Scientist: The target is a bacterial RES domain-containing protein: MPTAWRLLKTKFAHDAFSGEGARLYGGRWNSSGTAMVYLGESVSLCALEVLVHLQATAPLDAYSLIRVDYDSSYMADVDQTALPPEWADSPPPAEVQQIGDSWVAGSAGLLLRVPSAIVPAESNILLNPKHPDFGTLRISAPVRFRFDPRLFK

The starting nanobody, numbered sequentially along its chain, is: EVQLVESGGGVVQPGRSLRLSCAASGFSLSRGKMHWVRQAPGKGLEWIGNIYYTGSTKYNPSLKSLVTISRDDSTNTLYLQMNSLRAEDTAIYYCARSPYIKSKSGLAFAYWGKGTLVTVSS

Modelled complex:
């Protein structure tokens, strides 16, 4: 089974797979109102995704890493050549957010591989937390994750 | 609301040229990948070619010398120029937008126009 990863603040680890944070605030691939869980294909990519959004207080927070094992038959792929050229911009374009919104609303799949805006040669994974096949995922207990202090010099 | 409306079809004599138009609304043609496809009577869909947001084009090898795809971003209009038309080019012509999510079928597009009929006959 292939593996994806979720890295988040420990205080939210009990709610890691509800999609509530994305539902409240939106993300690159969903607008507010759409529940979505964001995973990375590697632990290092997950760490980079957190680091680019760190606030000054981030070194004080504890982080948790969760392993997600999945059946590859549930994975679909975004076609990067079909995306608008500004797909990686900040803030995310509404057109890009609507891709994830439509994917969730249509219950089109469990997992969707998307390019990373930080490392476009690599991918993040979207998880529809309300998909009927959610129960096929093998989700580990959270494990403490610590950023190397040299990343903050 | 996304809409694609083809026009420019009709009856045309063999050997003549014809330019089809596809007016897009609800999105910008410069933001995606667009295609022309056709369906001859009683036959399946045949891919003609595409144009990327960069303006780069790719064509069905069997049609490459006969067709040109272009785009006018100021009018949000896609064009298909067809030359040296033959009776076998009789078909309904559609413009279509690529899906964002990869399909196992190469002709499963996210949005389709209603089509415009081209009849090549003397």
């Amino acid at each position: 089974m292939p593996t994806a990863w979720r890295l988040l603040k420990t205080k939210f680890a009990h709610d890691a797979f509800s999609g509530e944070g994305a539902r409240l605030y939106g993300g690159r691939w969903n607008s507010s109102g759409t529940a979505m869980v964001y995973l990375g294909e590697s632990v290092s990519l997950c760490a980079l995704e957190v680091l680019v959004h760190l606030q000054a207080t981030a070194p004080l927070d504890a982080y948790s890493l969760i392993r997600v094992d999945y059946d590859s038959s549930y994975m679909a792929d975004v076609d990067q050549t079909a995306l608008p050229p500004e797909w990686a911009d900040s803030p995310p374009p509404a057109e890009v957010q609507q891709i994830g919104d439509s994917w969730v609303a249509g219950s089109a799949g469990l997992l969707l591989r998307v390019p990373s805006a930080i490392v476009p040669a690599e991918s993040n994974i979207l998880l529809n937390p309300k998909h009927p096949d959610f129960g096929t995922l093998r989700i580990s207990a959270p494990v403490r994750f610590r950023f190397d202090p040299r990343l903050f010099k | 609301e996304v809409q694609l409306v083809e026009s420019g079809g009709g009856v045309v004599q063999p050997g003549r040229s014809l330019r089809l138009s596809c007016a897009a609304s609800g999105f910008s043609l410069s933001r995606g990948k667009m295609h022309w496809v056709r369906q001859a009577p009683g036959k399946g869909l045949e891919w003609i070619g595409n144009i990327y947001y960069t303006g780069s084009t790719k064509y069905n090898p069997s049609l490459k010398s006969l067709v040109t795809i272009s785009r006018d971003d100021s009018t949000n209009t896609l064009y298909l120029q067809m030359n040296s038309l033959r009776a076998e080019d009789t078909a309904i012509y559609y413009c279509a937008r690529s899906p964002y999510i990869k399909s196992k079928s190469g002709l499963a597009f996210a949005y389709w126009g209603k089509g415009t009929l081209v009849t090549v006959s003397s």

The structures here are computed rather than measured, so every effect on binding is a prediction.

Verdict on R to K at binder position 31?

Colleague: Predicted neutral, so the starting design remains the current lead. In CDR1, R31 rests against target P84 and forms a salt bridge with target E86. Lysine keeps both contacts and also lies against target P85, which suggests that either long, positive side chain serves.

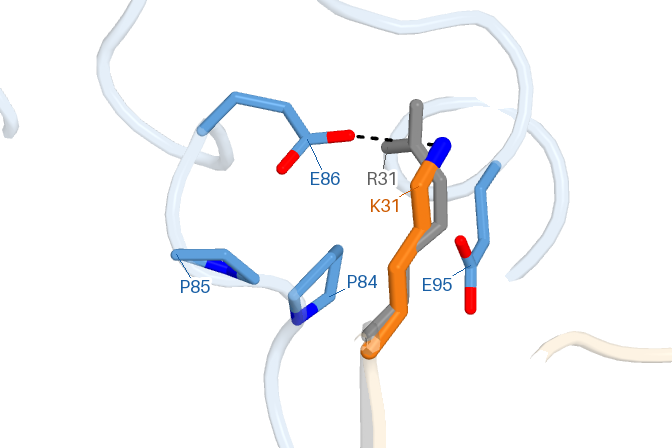
R to K at position 31 near target P84, P85, E86 and E95, with the old side chain gray, the new one orange and target residues blue. Only one of the repeated predictions is pictured each time, with dashes for its possible hydrogen bonds; the discussion ignores those that don't recur across predictions.

Scientist: How does G to Y at position 32 stack up against the current lead?

Colleague: Far ahead in predicted binding, and it becomes the current lead. This CDR1 glycine only grazes target A82, whereas tyrosine lies against target E95 and hydrogen-bonds to it. The added surface and polar contact apparently outweigh binder Y100 losing its contact with target A82.

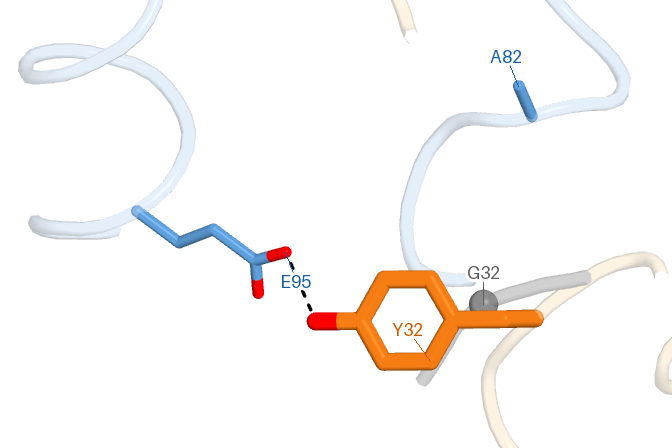
G to Y at position 32, with target A82 and E95.

Scientist: Would Y to V at position 100 outcompete the current lead?

Colleague: No, it is expected to lose badly. In CDR3, Y100 packs against target E95 and I99 and hydrogen-bonds to E95. Valine keeps the backbone hydrogen bond with target D79 and touches target V78 and I99, but loses E95, probably because it is short and has no hydroxyl. Packing also disappears between binder Y32 and target E95, and between binder K33 and target T81.

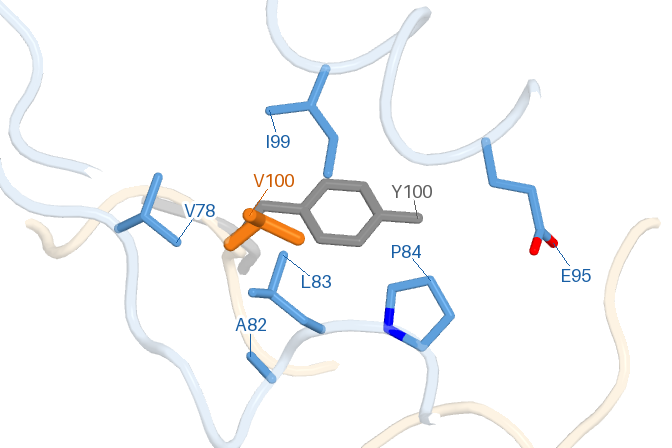
Y to V at position 100, with target V78, E95 and I99 among the residues shown.

Scientist: Verdict on S to K at position 98 together with Y to N at position 100?

Colleague: Strongly detrimental, by prediction. In CDR3, S98 only brushes target A82, while Y100 engages target D79, E95 and I99. The variant has no reliable modelled placement. Losing the ring would fit the valine result, but the blame cannot be divided between these edits.

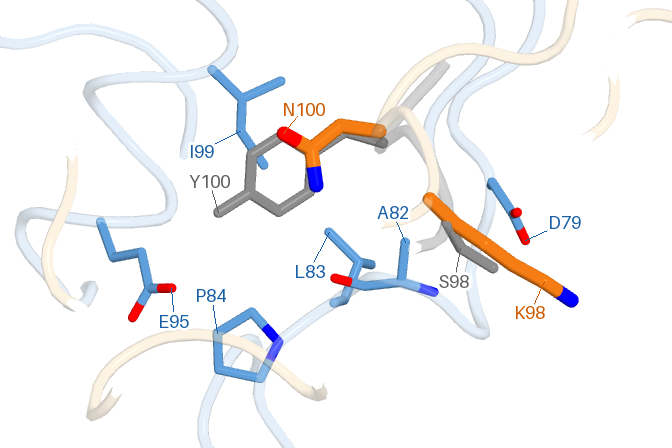
S to K at position 98 and Y to N at position 100, near target D79, A82, E95 and I99.

Scientist: How does I to H at position 101 compare with the current lead?

Colleague: Far behind in computed binding. This CDR3 isoleucine nestles against target W103 and L112. Histidine's contacts are uncertain, but a polar ring is plausibly a poor match for that hydrophobic patch.

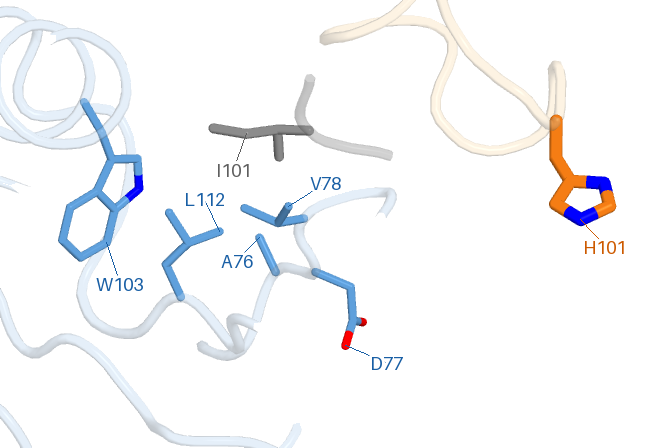
I to H at position 101, overlaid on the earlier design's pose, near target V78, W103 and L112.

Scientist: Would I to V at position 101 plus K to V at position 104 beat the current lead?

Colleague: No, the prediction is a heavy loss, with no dependable pose. Valine at 101 offers less hydrocarbon to target W103 and L112. Further along CDR3, K104 hydrogen-bonds to the backbone of target S73, which a valine side chain cannot do. Either edit, or both, could be responsible.

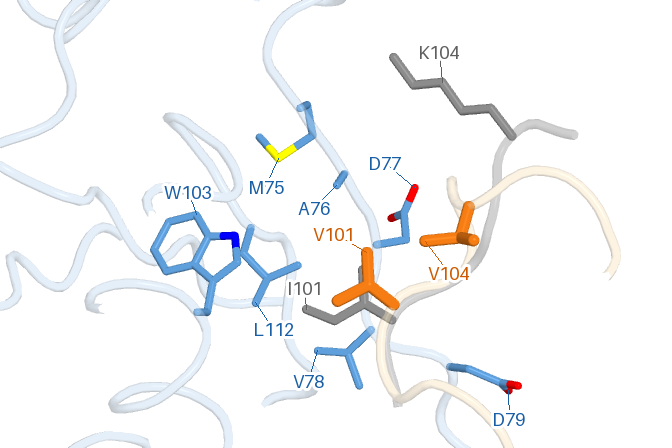
I to V at position 101 and K to V at position 104, with target M75 through D79, W103 and L112.

Scientist: Verdict on Y to H at position 53?

Colleague: Predicted beneficial, so H53 joins Y32 in the current lead. The CDR2 tyrosine sits against target P85, while the smaller histidine only skims target T81 and P85. Binder K33 also stops packing against target T81. These contacts don't explain the gain.

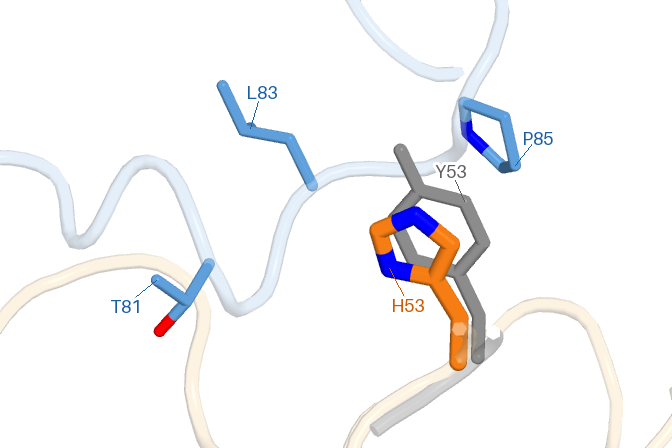
Y to H at position 53, with target T81, L83 and P85.

Scientist: Where does Y to N at position 52 stand against the current lead?

Colleague: Far behind on predicted binding. Y52, also in CDR2, leans on target T81, while asparagine makes no lasting contact. The shorter side chain probably cannot supply the surface that the ring does.

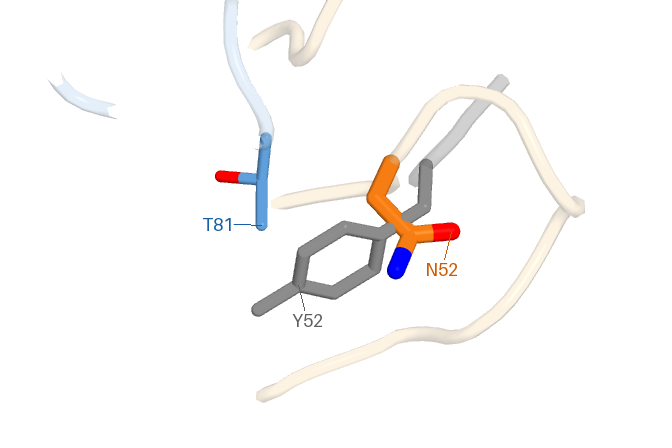
Y to N at position 52, with target T81.

Scientist: Would Y to G at position 32 outcompete the current lead?

Colleague: No, it is predicted to lose by a wide margin. Tyrosine's packing against target P84 and E95 and its hydrogen bond to E95 give way to a glancing contact with target A82. Binder R31 also loses target P85, and binder K104 its bond to target S73. This reversal supports the earlier step at position 32.

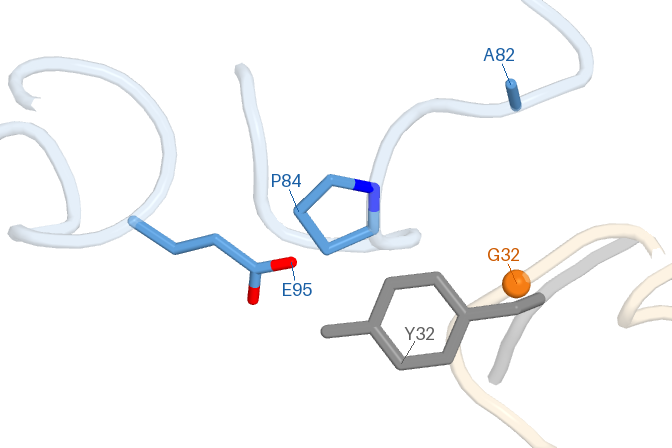
Y to G at position 32, with target A82, P84 and E95.

Scientist: Verdict on K to I at position 33?

Colleague: Highly detrimental to modelled binding. K33 in CDR1 forms a salt bridge with target D79 and a hydrogen bond with target T81. The variant cannot be placed with confidence, but isoleucine's side chain can make neither interaction, a likely cause.

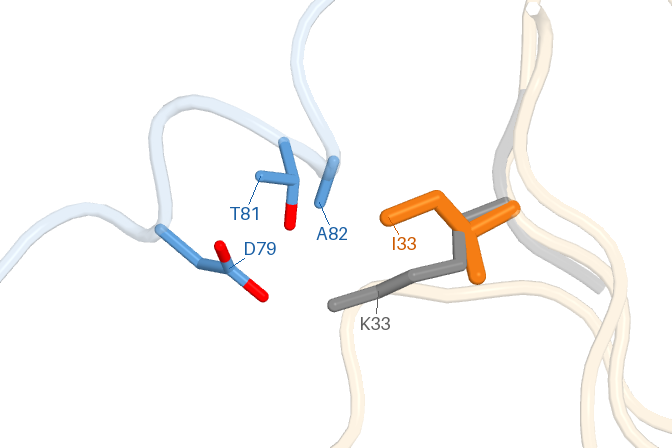
K to I at position 33, overlaid on the earlier design's pose, with target D79, T81 and A82.

Scientist: How does H to E at position 53 stack up?

Colleague: Far behind the current lead, by prediction. Histidine lightly touches target T81 and P85, and glutamate's placement is unresolved. A negative charge may be unwelcome facing this acidic part of the target, though the contacts don't establish that.

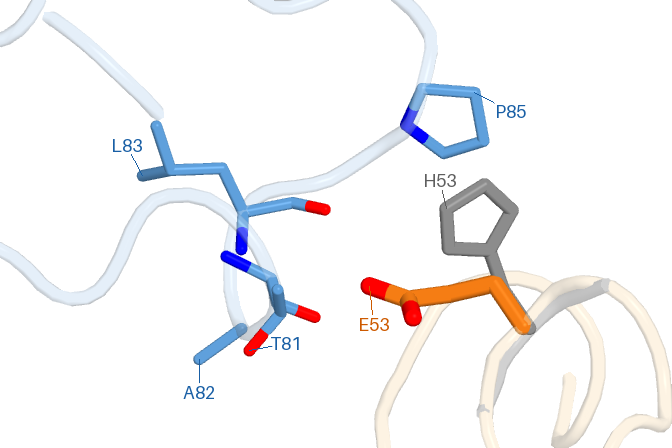
H to E at position 53, overlaid on the earlier design's pose, with target T81, A82, L83 and P85.

Scientist: Would P to S at position 99 win against the current lead?

Colleague: No, its expected binding is much poorer, and no trustworthy pose emerges. P99 hardly meets target D79 and A82, so direct contact explains little. Proline restricts the backbone and may hold CDR3 in shape for its neighbours.

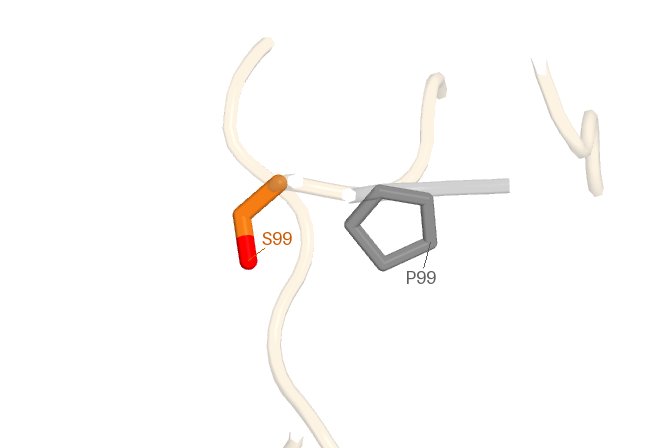
P to S at position 99, with no target residue close enough to be drawn.

Scientist: Verdict on K to M at position 33?

Colleague: Strongly detrimental in the prediction, with the binding geometry uncertain. Methionine approximates lysine's length but lacks the charged amine for target D79 and T81. Together with isoleucine, it suggests that the amine matters more than the bulk.

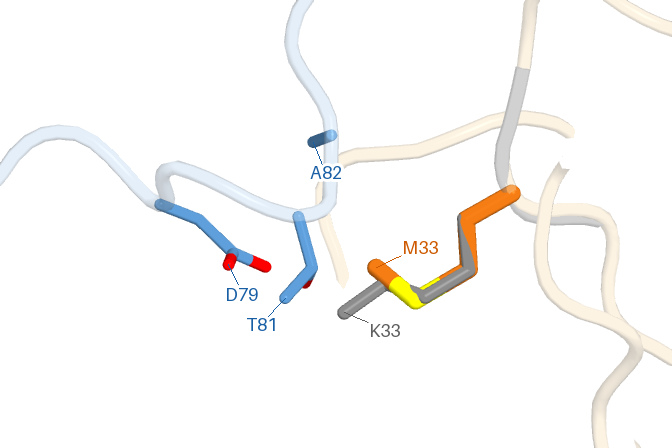
K to M at position 33, overlaid on the earlier design's pose, with target D79, T81 and A82.

Scientist: How does R to F at position 31 compare with the current lead?

Colleague: Far behind in computed binding. In the current lead, R31 touches target P85 and forms salt bridges with target E86 and E95. Phenylalanine's contacts cannot be assigned, but since lysine is tolerated here, losing the positive charge is the likely problem.

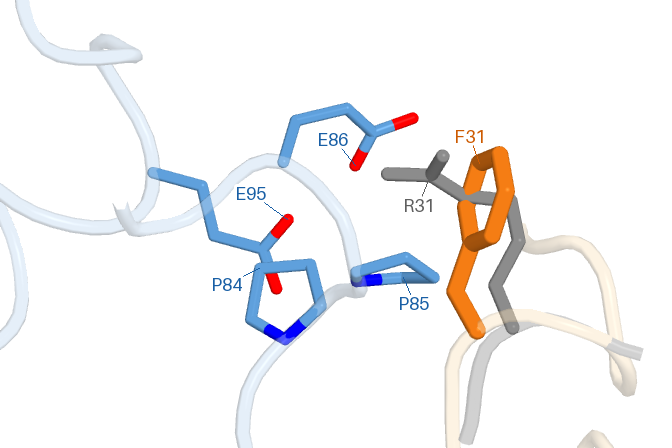
R to F at position 31, overlaid on the earlier design's pose, with target P84, P85, E86 and E95.

Scientist: Would S to T at position 28 plus A to S at position 108 outcompete the current lead?

Colleague: Yes, it is predicted to, and both edits are kept. Neither position 28 in CDR1 nor 108 in CDR3 holds a steady contact with the target, before or after. The contacts leave the gain unexplained, and neither edit can be credited alone.

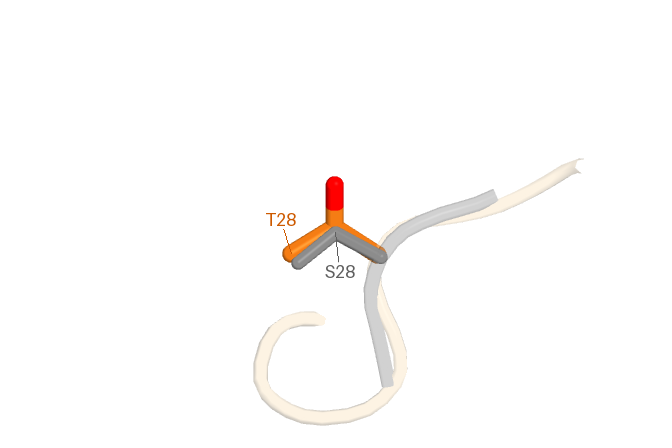
S to T at position 28, with no target residue close enough to be drawn.

Scientist: Which design comes out best overall?

Colleague: The one carrying T28, Y32, H53 and S108. Its predicted binding is far better than the starting design's, and its interface is modelled with confidence. Its sequence is: EVQLVESGGGVVQPGRSLRLSCAASGFTLSRYKMHWVRQAPGKGLEWIGNIYHTGSTKYNPSLKSLVTISRDDSTNTLYLQMNSLRAEDTAIYYCARSPYIKSKSGLSFAYWGKGTLVTVSS

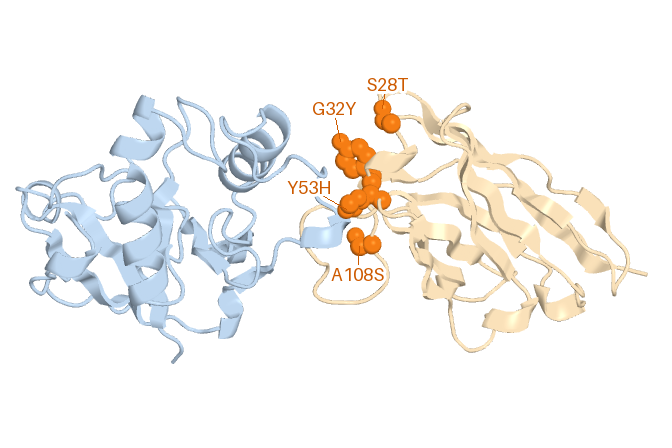
The whole final complex, with the target pale blue, the binder pale orange and side chains that differ from the start as orange spheres.

Scientist: What does this target want from a binder?

Colleague: The predictions favor positive side chains facing its acidic residues: arginine or lysine at binder position 31 for target E86, and lysine at 33 for target D79. They favor tyrosines at binder positions 32 and 100, each packing against and hydrogen-bonding to target E95, and another at 52 against target T81. Binder I101 suits the hydrophobic patch at target W103 and L112, histidine is the best of the residues tried at 53, and P99 may support the CDR3 shape.

The modelled interface also includes backbone hydrogen bonds from binder Y100 and K102 to target D79 and D77, a salt bridge from binder R97 to target E95, and a hydrogen bond from binder K104 to target S73, though no step isolates their worth.

In the binder, the predictions argue against hydrophobic replacements at 31 or 33, small residues at 32, 52 or 100, glutamate at 53, serine at 99 and histidine at 101.